The binder covers a patch of a PadR family transcriptional regulator from Acidobacteriota bacterium, where the N-terminal segment meets neighbouring helices and a short loop. It is a 113-residue nanobody, numbered sequentially rather than by an antibody scheme.

Target sequence: MARSLLTDFELMILLATLRVGEGAYGVAIAREIERTGGRRVVLGAVYTALDRLERNGLVTSTVGEPTAERGGRAKRIFEVTPVGVRAVRSTQNALVSLWTGLPELKGAPS

Starting binder: DVQLVESGGGLVQPGGSLRLSCAASESIFRNNAMAWYRQGPGEQRELVAVINSYGIIDYADSVKGRFTISRDNAKNMVYLLMSNLRPEDTAVYYCNRLPDGPWGQGTQVTVSS

Modelled complex:
Amino acid sequence: MARSLLTDFELMILLATLRVGEGAYGVAIAREIERTGGRRVVLGAVYTALDRLERNGLVTSTVGEPTAERGGRAKRIFEVTPVGVRAVRSTQNALVSLWTGLPELKGAPS
Amino acid sequence: DVQLVESGGGLVQPGGSLRLSCAASESIFRNNAMAWYRQGPGEQRELVAVINSYGIIDYADSVKGRFTISRDNAKNMVYLLMSNLRPEDTAVYYCNRLPDGPWGQGTQVTVSS
Repeated sequence: MARSLLTDFELMILLATLRVGEGAYGVAIAREIERTGGRRVVLGAVYTALDRLERNGLVTSTVGEPTAERGGRAKRIFEVTPVGVRAVRSTQNALVSLWTGLPELKGAPS
Repeated sequence: DVQLVESGGGLVQPGGSLRLSCAASESIFRNNAMAWYRQGPGEQRELVAVINSYGIIDYADSVKGRFTISRDNAKNMVYLLMSNLRPEDTAVYYCNRLPDGPWGQGTQVTVSS
């Protein structure tokens, strides 16, 4: 069976989760994607993707401590697993391999 | 009702090979990590190999280099190719989705001279 690459959204979610680091919850992940991508992300879509990623072992989640920020409610904290890191690397390597050596992507002359 | 059916077990000499098959319903198989487990005499069921829907694979240390898990998404099939079999591989082998799912009857693998 051929391996499937991550979708662009799945890749962004995993990278954002890694960048947020300790205590990565859905809103923080969504904010990180928006910060770098310059567009809004639907929080429901982030959780849908995270659920599939978790079913496939790329992330894990735990229930974190309640905070005043969330009205005292606990939140799901996500962590990228070693399997998730390998999936990011595989997708990244495939993209870089396709990118490298394309004259059309060199600096812009006039 | 939706089922898992394991097959391909049998009696084999040490050093031999077997290929196990698992037919799963679409609802169990699609977009899920699939795994092989085994339960030896008087032992708890243990995880042997996992293949997720992205094709990423992990093995128990005891079977690394000897066993190969694969999946056929078009047929909703999972396979376990077992090579260089040892008496300690004797067990009933089960297929399932992660993190949990229904259990089939399993397929018996017996390795003895």

All structures and outcomes here are computed, not measured: each effect is judged from the interface of a predicted complex. Each mutant is built on, and compared with, the best design so far, called the template.

## Mutant 1: N31H and L98F

As for N31H in CDR1 with L98F in CDR3, the binder ends up with worse predicted binding. Both swaps introduce rings, but neither the start nor the mutant docks reliably, so contacts cannot explain the drop.

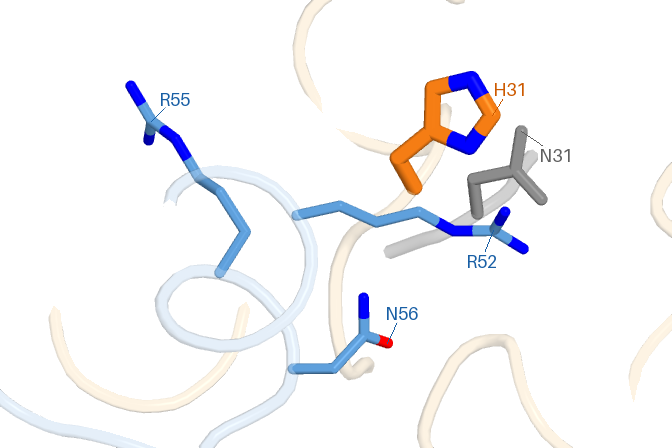
N31H with target Arg52, Arg55 and Asn56, showing the old side chain in gray, the new one in orange and target residues in blue. Only one of the repeated predictions is pictured each time, with dashes for its possible hydrogen bonds; only those that persist from model to model count as bonds in the text.

## Mutant 2: A33Y and S53A

What A33Y and S53A produce is weaker predicted binding. CDR1 gains bulk and CDR2 loses a hydroxyl, while the binder's position on the target stays uncertain.

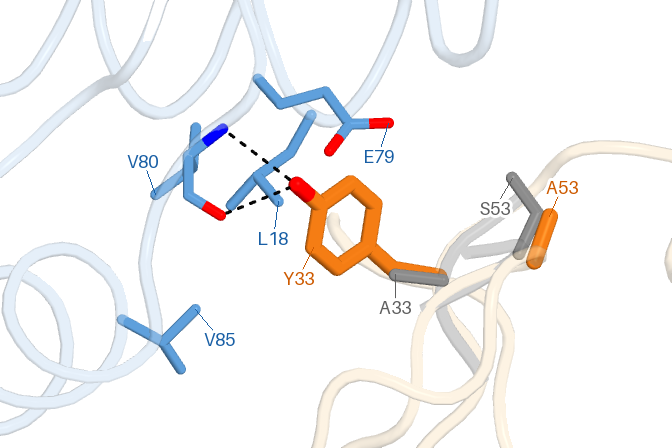
A33Y and S53A with target Leu18, Glu79, Val80 and Val85, the old binder laid onto the new pose.

## Mutant 3: N31H and Y54F

Pairing N31H with Y54F is computed to be unfavorable. CDR1 trades an amide for an imidazole and the CDR2 ring loses its hydroxyl, with no dependable contacts to compare.

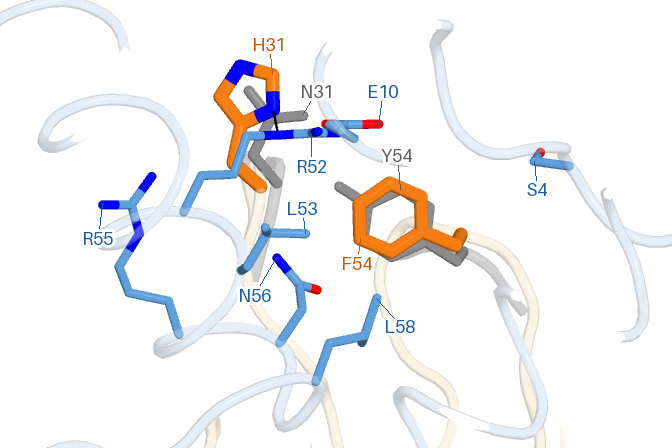
Y54F and N31H with target residues including Glu10, Arg52 and Asn56.

## Mutant 4: A33S and Y54T

The predicted consequence of A33S and Y54T for complex formation is a loss. Small hydroxyl-bearing side chains in CDR1 and CDR2 leave the docking unresolved.

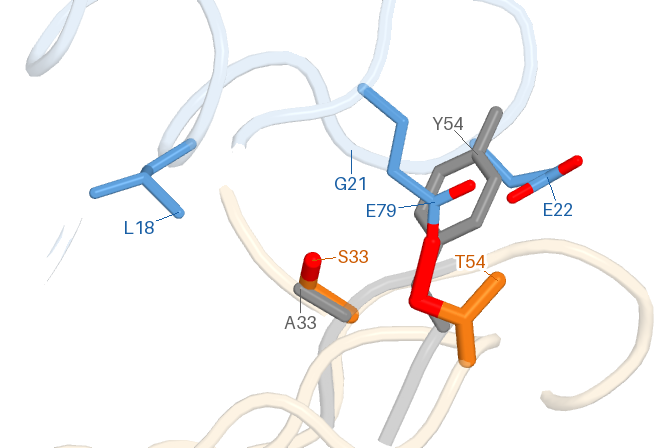
Y54T and A33S with target Leu18, Gly21, Glu22 and Glu79, the old binder laid onto the new pose.

## Mutant 5: N32Y

With N32Y, the binder likely ranks below the template. A large aromatic replaces a small amide in CDR1, but neither complex is defined well enough to suggest a cause.

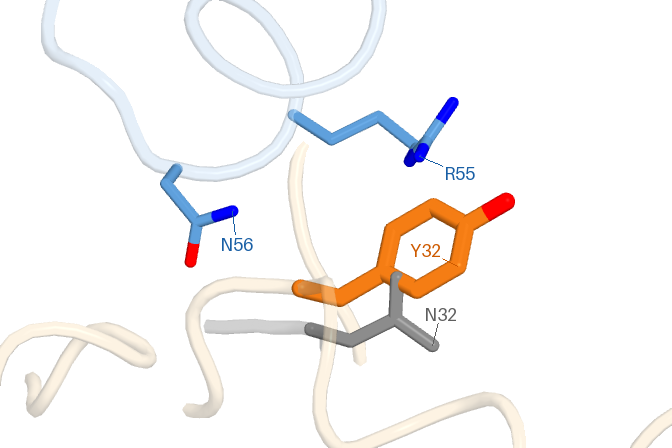
N32Y with target Arg55 and Asn56.

## Mutant 6: Y54N

Adding Y54N should make binding weaker. Removing this CDR2 ring yields no trustworthy placement either, and the starting design remains the template.

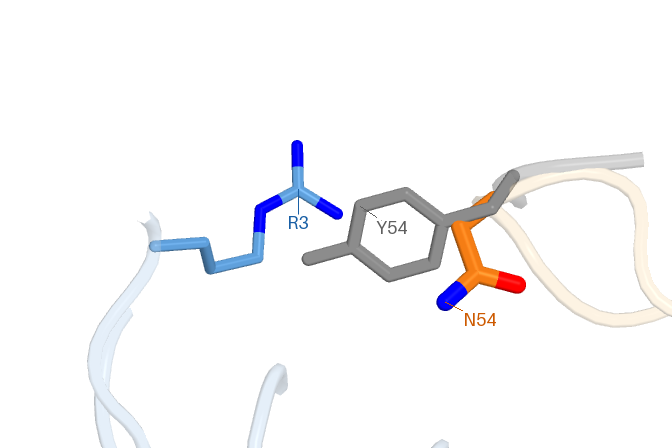
Y54N with target Arg3, the old binder laid onto the new pose.

## Mutant 7: N31D and I56Y

As for N31D with I56Y, the binder is predicted to bind far better. A defined interface appears where the template has none. In CDR1, Asp31 rests against target Arg52 and makes a backbone hydrogen bond to target Asn56. In CDR2, Tyr56 lies against target Arg3, Val83 and Ala87.

An acid plausibly suits the nearby arginine, and a broad ring can span the target's N-terminal segment and a nonpolar helix face, although neither swap is tested alone. This mutant becomes the template.

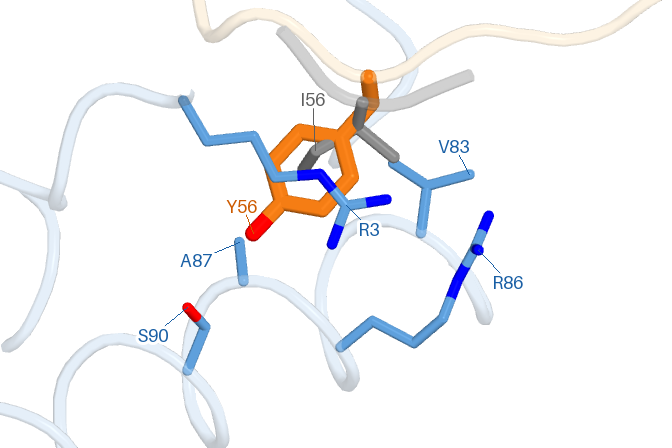
I56Y with target Arg3, Val83, Arg86, Ala87 and Ser90.

## Mutant 8: S53P and Y54F

What S53P and Y54F produce in CDR2 is far weaker modelled binding. In the template, Ser53 hydrogen-bonds to target Asn56. Binder Tyr54 pairs backbones with target Ser4, nestles among target Leu6, Glu10, Leu53, Asn56 and Leu58, and hydrogen-bonds to that glutamate.

The mutant no longer docks convincingly. Losing both hydroxyls and constraining the backbone with proline could each contribute.

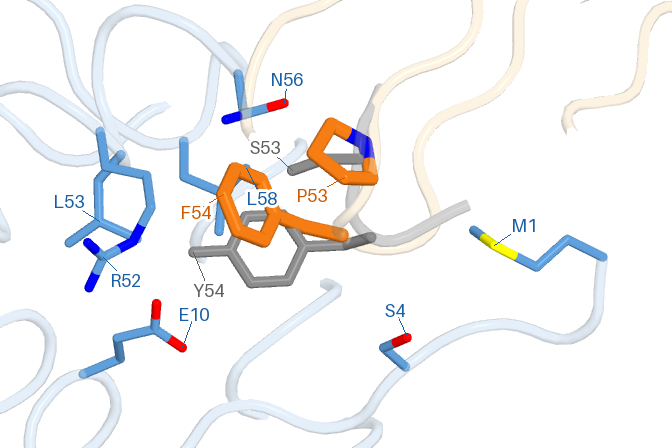
Y54F and S53P laid onto the template's pose, with target residues including Ser4, Glu10 and Asn56.

## Mutant 9: D58E

On this template, D58E is computed to be strongly unfavorable. Binder Asp58 in CDR2 has no persistent partner on the target, yet lengthening it by a methylene leaves the complex ill defined. The contacts do not explain this.

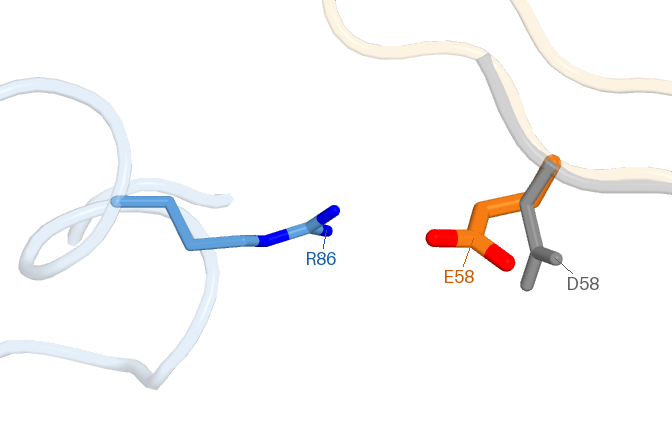
D58E laid onto the template's pose, with target Arg86.

## Mutant 10: G55D

The predicted consequence of G55D for binding is a large loss. Gly55 in CDR2 grazes target Met1 and Arg3, and the aspartate only brushes target Met1 through Ser4. Elsewhere, binder Asp31 loses its packing with target Arg52, as does framework Arg71 with target Met1. The loop may need glycine's small size or backbone freedom to seat properly.

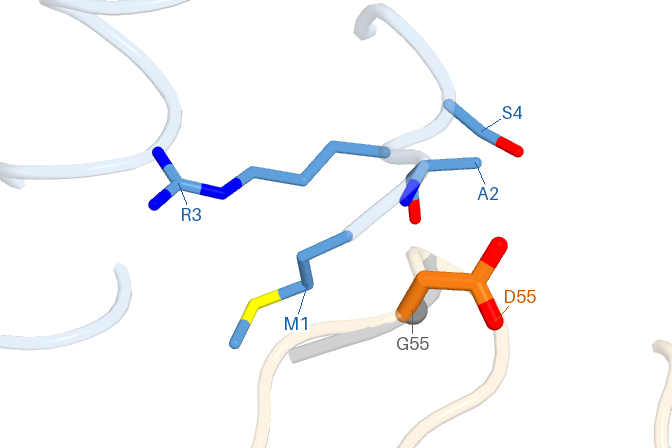
G55D with target Met1, Ala2, Arg3 and Ser4.

## Mutant 11: S53N

With S53N, the binder likely ranks far below the template. The hydrogen bonding of binder Ser53 to target Asn56 gives way to an uncertain placement. Asparagine is also polar, so serine's short reach probably matters.

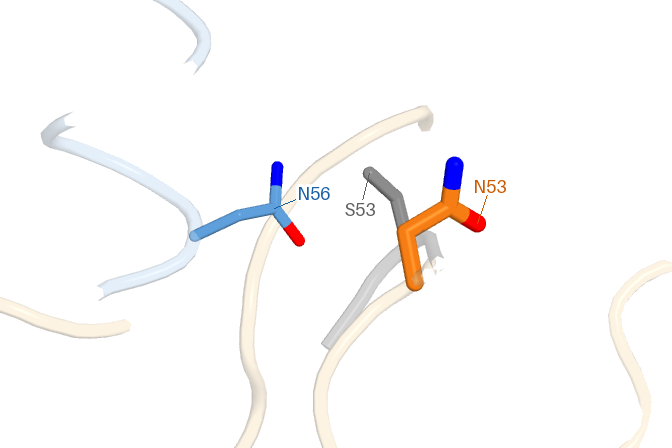
S53N with target Asn56.

## Mutant 12: R30Y and D31G

Adding R30Y and D31G to CDR1 should make binding much weaker. Binder Arg30 has no lasting contact, whereas Asp31 meets target Arg52 and Asn56, and the mutant lacks a clear binding mode. Removing the aspartate is a plausible cause, but the tyrosine may share responsibility.

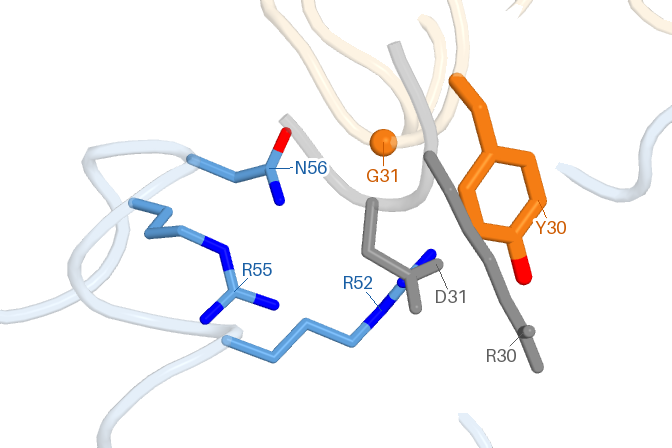
D31G and R30Y with target Arg52, Arg55 and Asn56.

## Mutant 13: R30S and Y54L

As for R30S with Y54L, predicted binding ends up far worse, and the docking becomes unreliable. Leucine is hydrophobic but offers neither the flat ring of binder Tyr54 nor its hydrogen bond to target Glu10. An indirect effect of replacing binder Arg30 remains possible.

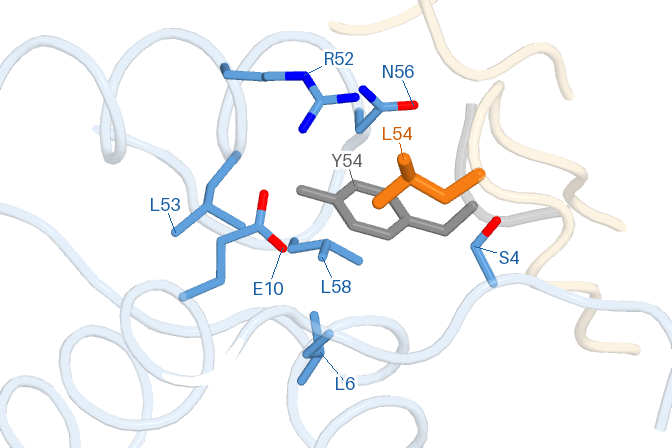
Y54L with target residues including Leu6, Glu10 and Leu58.

## Mutant 14: D31A and Y54T

What D31A and Y54T produce is much weaker expected binding, with no settled interface. Alanine removes the charge beside target Arg52, and threonine is probably too short to fill tyrosine's place between target Leu6, Glu10 and Leu58. Their effects cannot be separated.

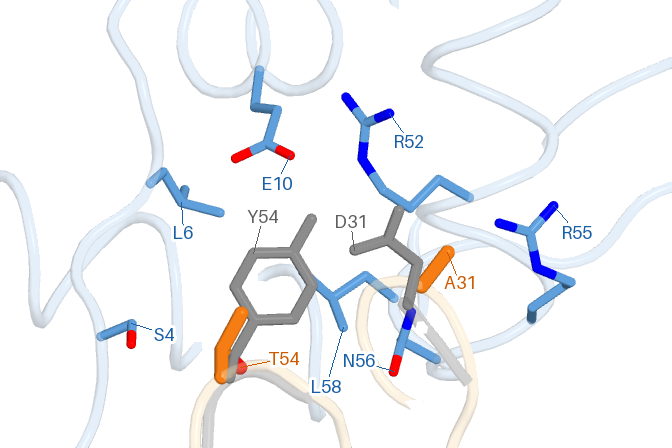
Y54T and D31A laid onto the template's pose, with target residues including Glu10, Arg52 and Asn56.

## Mutant 15: N52T and S53D

Together, N52T and S53D are computed to be highly unfavorable. Asn52 and Ser53 in the template's CDR2 both hydrogen-bond to target Asn56, the former to its backbone. The mutant cannot be placed with confidence, perhaps because a branched side chain and a carboxylate fail to reproduce that geometry.

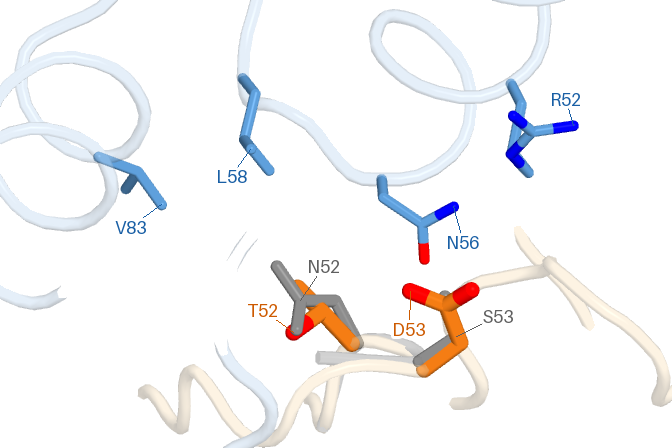
S53D and N52T laid onto the template's pose, with target Arg52, Asn56, Leu58 and Val83.

## Mutant 16: A33G and P99K

The predicted consequence of A33G and P99K for complex formation is a gain. Gly33 in CDR1 keeps alanine's backbone hydrogen bond to target Asn56 and adds a backbone-to-backbone bond with target Arg55. In CDR3, where Pro99 has no regular partner, Lys99 forms a salt bridge with target Glu54, despite lying near the like charge of target Arg76.

Elsewhere, binder Asp58 gains a salt bridge with target Arg86, while binder Asp31 loses its packing against target Arg52. Closer backbone approach and charge pairing may both help. The swaps pass together into the new template.

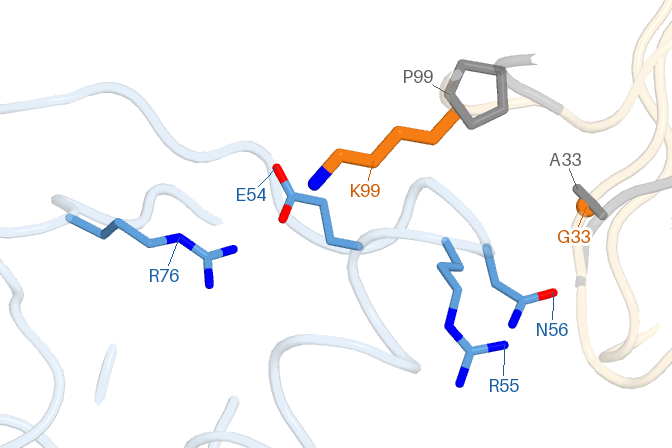
P99K and A33G with target Glu54, Arg55, Asn56 and Arg76.

## Mutant 17: D58E

With D58E, the binder likely ranks above the template. Binder Glu58 retains the aspartate's salt bridge with target Arg86 and also reaches target Val83, and the swap is kept. Its very poor outcome in mutant 9 suggests that the extra length helps only once this position already engages the arginine, as it does after A33G and P99K.

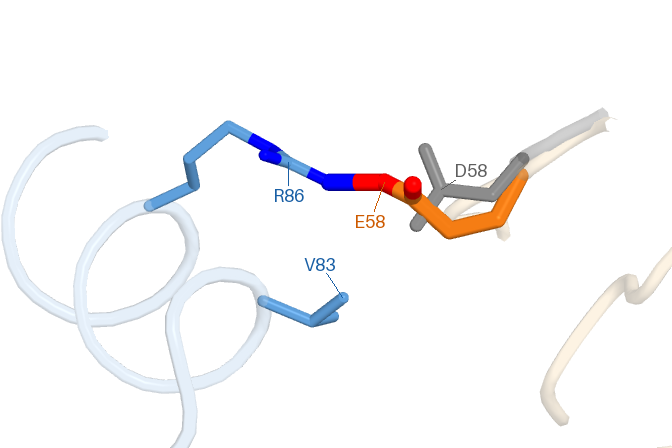
D58E with target Val83 and Arg86.

## The resulting design

Mutant 17 is the best overall. It carries N31D, A33G, I56Y, D58E and P99K, has a confidently modelled interface, and is predicted to bind far better than the start.

Final binder: DVQLVESGGGLVQPGGSLRLSCAASESIFRDNGMAWYRQGPGEQRELVAVINSYGYIEYADSVKGRFTISRDNAKNMVYLLMSNLRPEDTAVYYCNRLKDGPWGQGTQVTVSS

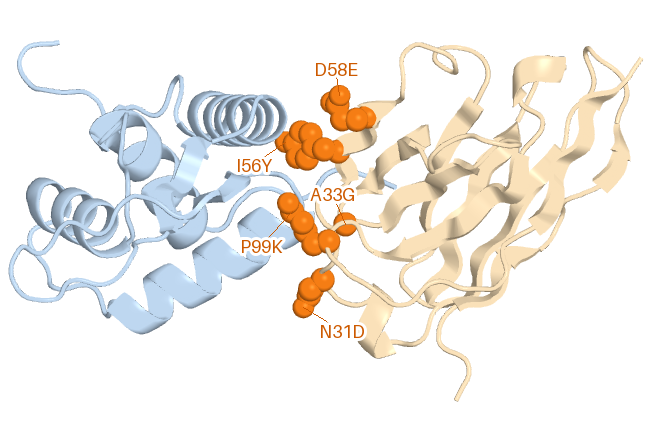
The whole final complex, with the target in pale blue, the binder in pale orange and side chains that differ from the start as orange spheres.

The predictions favor a binder that surrounds target Arg55 and Asn56 with hydrogen bonds from compact residues: Asp31, Asn32 and Gly33 in CDR1, and Asn52 and Ser53 in CDR2. Beside this polar centre they favor tyrosines. Binder Tyr54 lies against target Leu6 and Leu58 while bonding to Ser4 and Glu10, and binder Tyr56 covers target Arg3, Val83, Arg86 and Ala87.

Complementary charges complete the fit. In the final model, binder Asp31 forms a salt bridge with target Arg52, and binder Glu58 with target Arg86. The case for binder Lys99 is less certain, since it arrives with Gly33 and its bridge to target Glu54 is not among the final contacts.

The predictions argue against asparagine at binder position 53, aspartate at 55, and glutamate at 58 without the accompanying A33G and P99K. Every mutant that replaces binder Asn52, Ser53, Tyr54 or Gly55 fares worse, though often alongside another swap, so this stretch of CDR2 appears best left intact.